# A minibinder for an Umbelopsis decapping enzyme-like protein

The target is an mRNA-decapping enzyme-like protein from Umbelopsis, or possibly one domain of it. The binding site lies mostly on its strands, with neighbouring helix and loop residues at the edges.

Target sequence: MDLKARKAANLSVLRRHDPSIIDLLDQSSHAVVYCFDQSKAGWAKKGIEGTVFLIKRNVPPHYGIYILNRLSIDNYRLLLTEDLVIELQDEYIIYQTPSDDICCLWLYEVDDRERICKEMIK

The starting binder has 78 residues and meets the site with helices 1 and 3 and a loop: MSRRERRFERRFRKLMRVLRAFVSSRGGVSDADLDEVLRELRELSREYKGGELARQVKDAFALARFAMAVQRRIRAAQ

All structures and outcomes here are computed predictions, plausible but untested by experiment. Each mutant is made from, and compared with, the reference, meaning the best design so far. Mutations are always in the binder.

## The strand face and the helices against it

In terms of predicted binding, is Arg73 to Phe an improvement or a regression over the starting design?

A regression. Arg73, on helix 3, lies against the target's Val85, hydrogen bonds to the backbone of Ile86 and forms a salt bridge with Glu87. Phenylalanine can make neither polar interaction, which may be why the mutant cannot be placed reliably on the target.

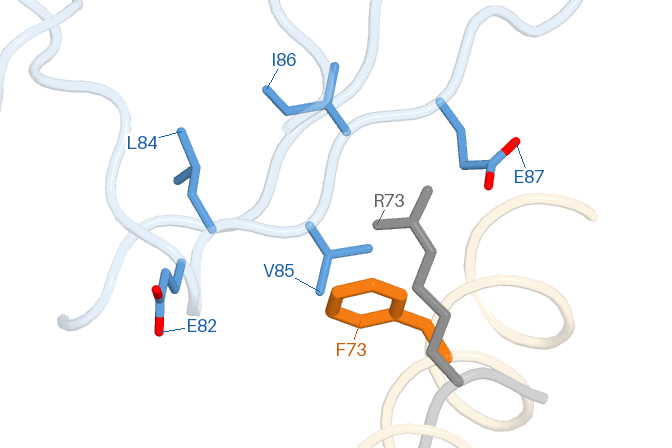
Arg73 to Phe, overlaid on the reference pose near the target's Val85, Ile86 and Glu87, with the old side chain gray, the new one orange and target residues blue. The close-ups each come from a single predicted structure, whose polar contacts are dashed; a bond that most other predictions lack is treated as absent in the text.

What's the likely effect of Val23 to Ile?

Likely a gain in binding. This helix 1 position touches the target's Gln38 and Ile102 both before and after, and isoleucine's extra carbon probably fills the space better. Elsewhere, the binder's Phe12 picks up the target's Ala41, and its Asp59 reaches Gly42. This mutant becomes the reference.

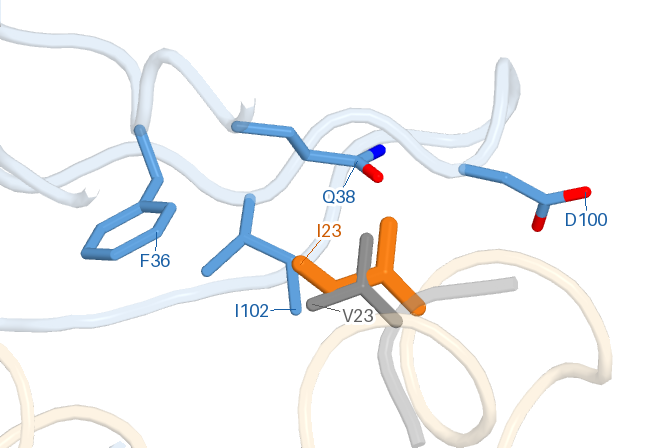
Val23 to Ile beside the target's Gln38 and Ile102.

True or false: combining Phe22 to Met, Ala62 to Phe and Arg73 to Met strengthens predicted binding.

False; it is predicted to be much weaker. In the reference, Phe22 on helix 1 rests on the target's Ile102, while on helix 3 Ala62 grazes Gln89 and Ile94 and Arg73 leans on Val85. The mutant has no dependable pose. Losing Arg73 may hurt again, but a phenylalanine at 62 could also crowd the surface.

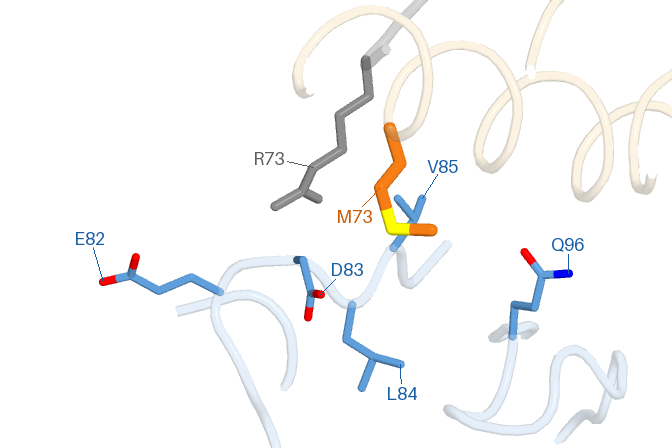
Arg73 to Met, overlaid on the reference pose near the target's Leu84, Val85 and Gln96.

Is Phe66 to Leu with Ala69 to His a predicted improvement or a regression?

A large regression, with no clear placement on the target. Phe66, on helix 3, spreads across the target's Val85, Glu87, Ile94, Tyr95, Gln96 and Ile102, and nearby Ala69 sits against Glu87. Leucine may cover too little of that broad surface, or histidine may be too bulky; the pair cannot tell us which.

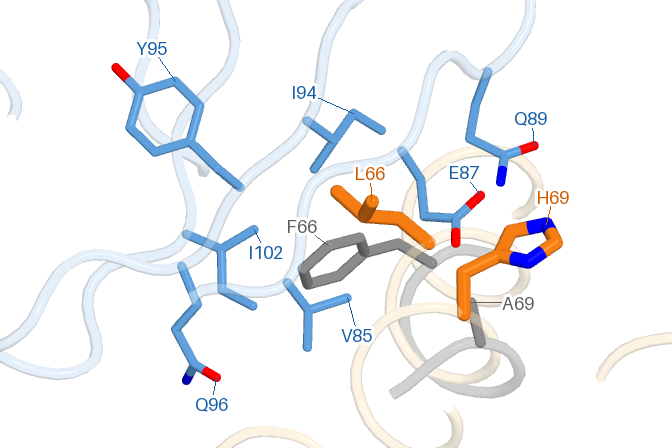
Phe66 to Leu and Ala69 to His, overlaid on the reference pose near the target's Glu87, Ile94 and Tyr95.

## Helix 3 and the target's acidic edge

What's the likely effect of Arg65 to Glu with Ala69 to Phe?

Likely a loss in binding. Arg65 hydrogen bonds to the target's Gln89 and pairs with Asp90. Glu65 still touches Gln89 but gives up both polar links and brings negative charge near an acid. Phe69 adds the target's Val85 to its Glu87 contact, while the binder's Val70 loses Val85. New contacts from the binder's Ile23 to Phe36 and Lys58 to Asp90 evidently do not compensate.

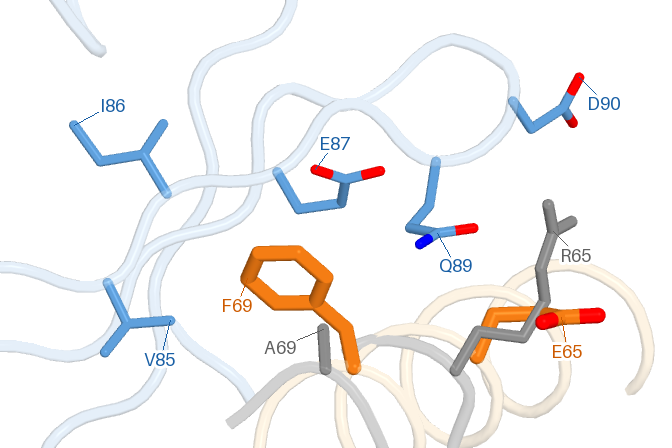
Arg65 to Glu and Ala69 to Phe beside the target's Val85, Glu87, Gln89 and Asp90.

True or false: Ala62 to Ser, Leu63 to Trp and Phe66 to Val together improve predicted binding.

False; predicted binding falls sharply, and the pose is uncertain. Leu63 normally fits against the target's Phe36 and Ile102, where tryptophan may be too large. Valine has far less reach across the strands than Phe66, and serine puts a hydroxyl near the target's nonpolar Ile94. Any of these could contribute.

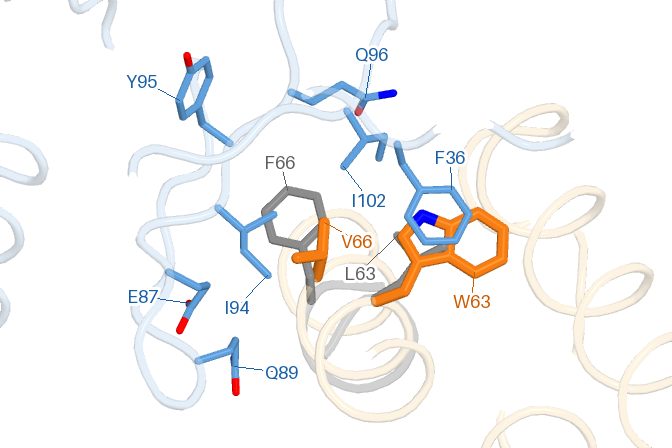
Leu63 to Trp and Phe66 to Val, overlaid on the reference pose near the target's Phe36, Ile94 and Ile102.

## The binder's loop and the middle of the site

For predicted binding, is Arg26 to Asp an improvement or a regression?

A regression, and the model cannot settle on a pose. This loop arginine touches the target's Gln96 in the starting design but has no consistent partner in the reference, so contacts do not explain the loss. An unfavorable charge near the target's Asp100 is one possibility.

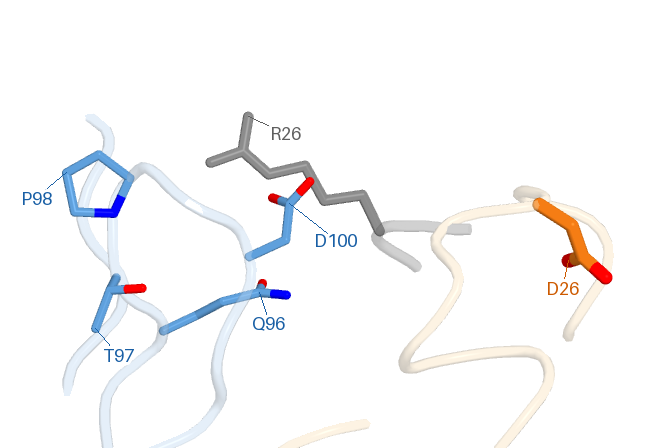
Arg26 to Asp, overlaid on the reference pose near the target's Gln96 and Asp100.

What's the likely effect of Phe12 to Arg with Arg65 to Leu?

Likely a large loss in binding, without a reliable pose. Phe12, on helix 1, gives the target's Ala41 a nonpolar partner, a role that suits arginine poorly. Leucine at 65 cannot reproduce the hydrogen bond to the target's Gln89 or the salt bridge to Asp90. The two effects cannot be separated here.

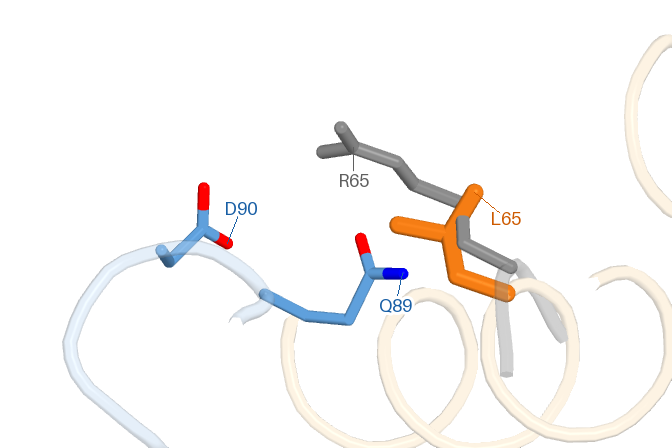
Arg65 to Leu, overlaid on the reference pose near the target's Gln89 and Asp90.

True or false: Arg26 to Gln, Ala62 to Val and Leu63 to Met together strengthen predicted binding.

False; it is expected to be much weaker, and no trustworthy pose emerges. The loop loses a positive charge, Ala62's light touch on the target's Gln89 and Ile94 gives way to a branched side chain, and flexible methionine replaces the leucine against Phe36 and Ile102. These fairly mild changes offer no obvious culprit.

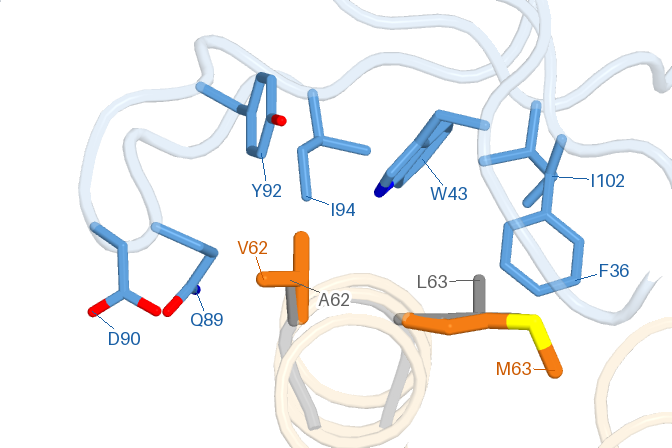
Ala62 to Val and Leu63 to Met, overlaid on the reference pose near the target's Phe36, Trp43 and Ile94.

Is the mutant with Ala21 to Arg, Ala62 to Leu and Arg65 to Lys a predicted improvement or a regression?

A large improvement. Where alanine only skimmed the target's Gln89 and Ile94, Leu62 nestles among Trp43, Gln89, Tyr92 and Ile94. Lys65 keeps the salt bridge to Asp90, though not the hydrogen bond to Gln89, and position 21 on helix 1 has no regular contact either way. New hydrogen bonds link the binder's Arg26 to Gln96, its Arg55 to the backbone of Ala41, and its Asp59 backbone to Trp43.

Leucine filling a largely hydrophobic hollow is the most plausible cause, although it is not tested alone. All three mutations pass into the new reference.

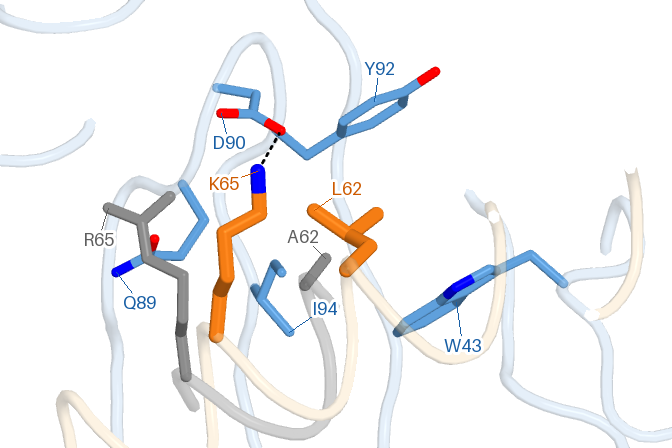
Ala62 to Leu and Arg65 to Lys beside the target's Trp43, Asp90, Tyr92 and Ile94.

## The target's Phe36 patch and the rim

What's the likely effect of Arg13 to Glu with Ala60 to Val?

Likely a gain in binding. Ala60, on helix 3, has no lasting contact, whereas valine reaches the target's Phe36 and Ala41 as the binder's Met16 lets go of them. The binder's Gln56 also meets Ala41. Valine may suit this nonpolar patch better, but Glu13 on helix 1 could help indirectly, despite lacking a steady target partner like the arginine before it. Both are carried into the reference.

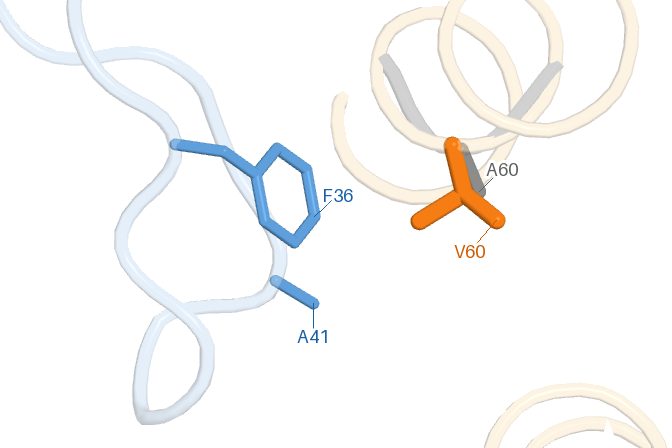
Ala60 to Val beside the target's Phe36 and Ala41.

True or false: Ser24 to Arg strengthens predicted binding.

False; it is essentially unchanged in the model. An arginine on helix 1 might pair with the target's Asp100, but it only brushes that residue, as serine does. The binder's Arg26 loses a hydrogen bond to the backbone of the target's Asp83 at no evident cost. Ser24 stays.

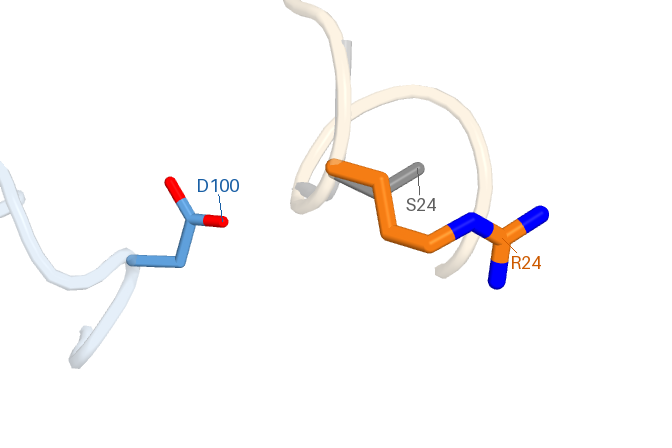
Ser24 to Arg beside the target's Asp100.

Do Gln56 to Glu, Val60 to Thr and Val70 to Ile add up to a predicted improvement or a regression?

A regression. Position 56 keeps its contact with the target's Ala41, but Thr60 only grazes Phe36 and Ala41. Ile70 trades valine's firm contact with Val85 for faint ones with Val85, Ile86 and Glu87. Looser packing at both spots on helix 3 is a reasonable explanation, though the added negative charge may also matter.

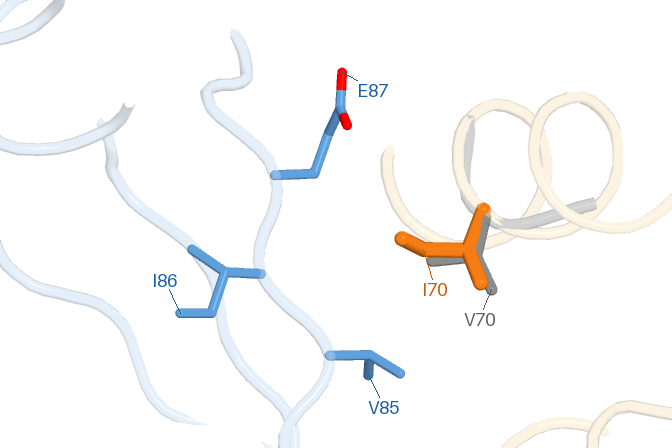
Val70 to Ile beside the target's Val85, Ile86 and Glu87.

What's the likely effect of Gly28 to Ala?

Likely no real change in binding. Neither residue at this loop position makes regular contact with the target, and the loop apparently tolerates the added methyl group. The reference keeps glycine.

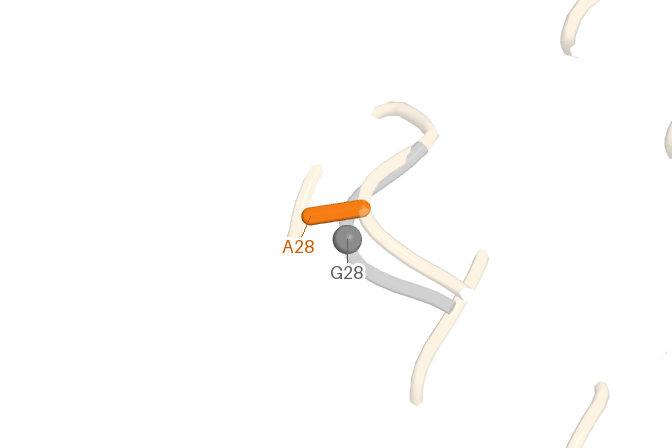
Gly28 to Ala, with no target residue close enough to be drawn.

## The strand face and its borders

True or false: Phe66 to Tyr strengthens predicted binding.

False; the two perform on par in the model. Tyrosine keeps the ring's contacts with the target's Glu87, Ile94 and Tyr95 and hydrogen bonds to the backbone of Val85 and Gln96, while the binder's Arg26 loses its bond to Asp83. The new bonds may merely repay the cost of taking a hydroxyl out of water. Phe66 remains.

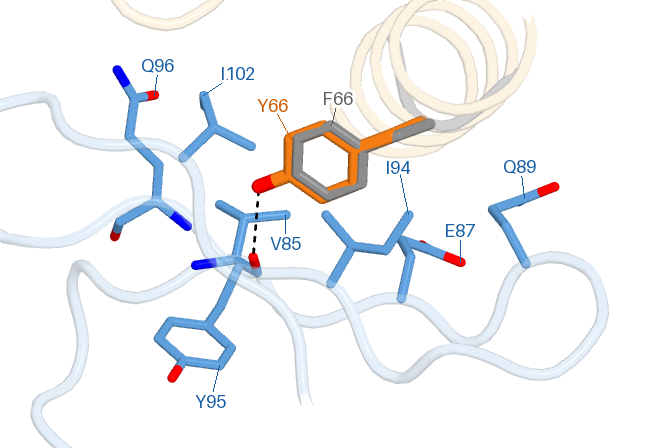
Phe66 to Tyr beside the target's Val85, Ile94, Tyr95 and Gln96.

In terms of predicted binding, is Arg20 to His an improvement or a regression?

Neither; it matches the reference and is not adopted. Arg20, on helix 1, only lightly touches the target's Gln38, and histidine forms a hydrogen bond to it. Such a bond at the rim probably competes with water and adds little.

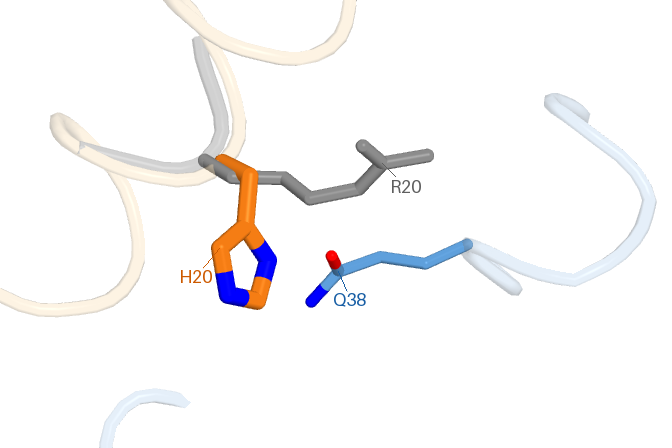
Arg20 to His beside the target's Gln38.

What's the likely effect of Leu63 to Val, Ala69 to Val and Arg73 to Lys?

Likely a loss in binding. The shorter Val63 keeps the target's Phe36 and gains Trp43 but no longer reaches Ile102, and the binder's Leu62 slips off Trp43 and Ile94. Val69 touches Glu87 as alanine does. Lys73, though still positive, loses the Glu87 salt bridge and just skims Val85 and Ile86. Both the disturbed packing and the missing bridge could be responsible.

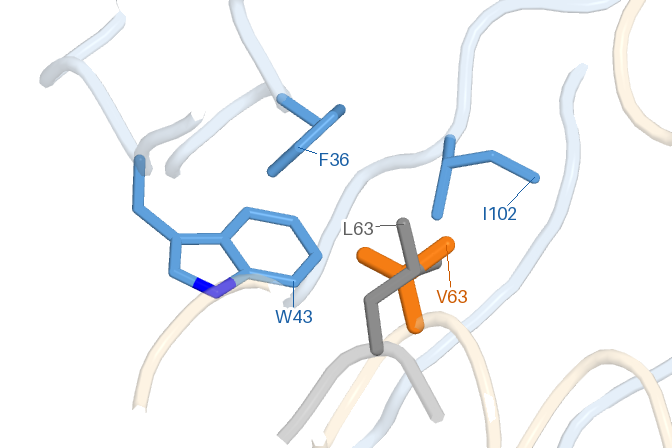
Leu63 to Val beside the target's Phe36, Trp43 and Ile102.

True or false: Phe22 to Val with Phe66 to Thr improves predicted binding.

False; predicted binding is far weaker, with no reliable pose. Phe22 has no steady contact in this reference, whereas Phe66 covers the target's Glu87, Ile94, Tyr95 and Gln96. Losing that ring is the likelier cause, although Phe22 could also support the binder's fold.

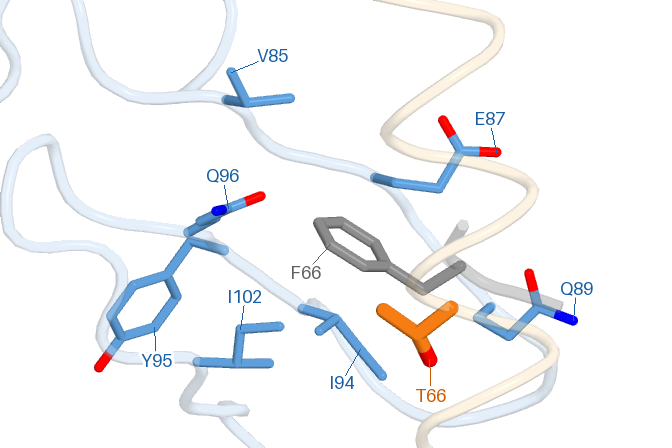
Phe66 to Thr, overlaid on the reference pose near the target's Glu87, Ile94, Tyr95 and Gln96.

## The whole interface

The best design carries Arg13 to Glu, Ala21 to Arg, Val23 to Ile, Ala60 to Val, Ala62 to Leu and Arg65 to Lys. It is predicted to bind far better than the starting design, with a confidently modelled interface.

Final sequence: MSRRERRFERRFEKLMRVLRRFISSRGGVSDADLDEVLRELRELSREYKGGELARQVKDVFLLAKFAMAVQRRIRAAQ

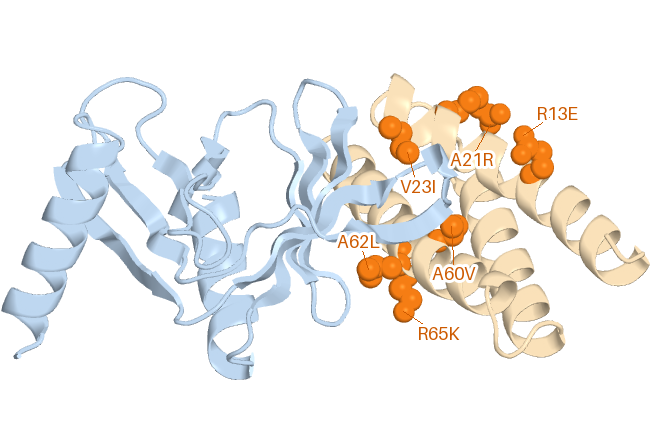
The final complex, with the target pale blue, the binder pale orange and side chains that differ from the start as orange spheres.

What does this target want from a binder?

The predictions favor a closely fitted nonpolar face on helix 3. The binder's Val60 covers the target's Phe36 and Ala41, its Leu62 sits among Trp43, Tyr92 and Ile94, and its Leu63 spans Phe36 and Ile102. Position 66 appears to need an aromatic ring, Phe or Tyr, across the strands. Helix 1 adds Ile23 against the target's Gln38 and Ile102, and Phe12 against Ala41.

Around this core, the predictions favor positive partners for the target's acids: Lys or Arg at 65 for Asp90, and Arg at 73 for Glu87. The binder's Arg55 and Asp59 add hydrogen bonds along the target's backbone at Lys40, Ala41 and Trp43.

They disfavor Phe at 73 and Asp at 26. Mutants that remove the ring at 66, replace Leu63, enlarge Ala69 or Val70, or drop the positive charge at 65 also fare worse, though each carries other mutations too. The changes tried at binder positions 20, 24 and 28 make no real difference to predicted binding.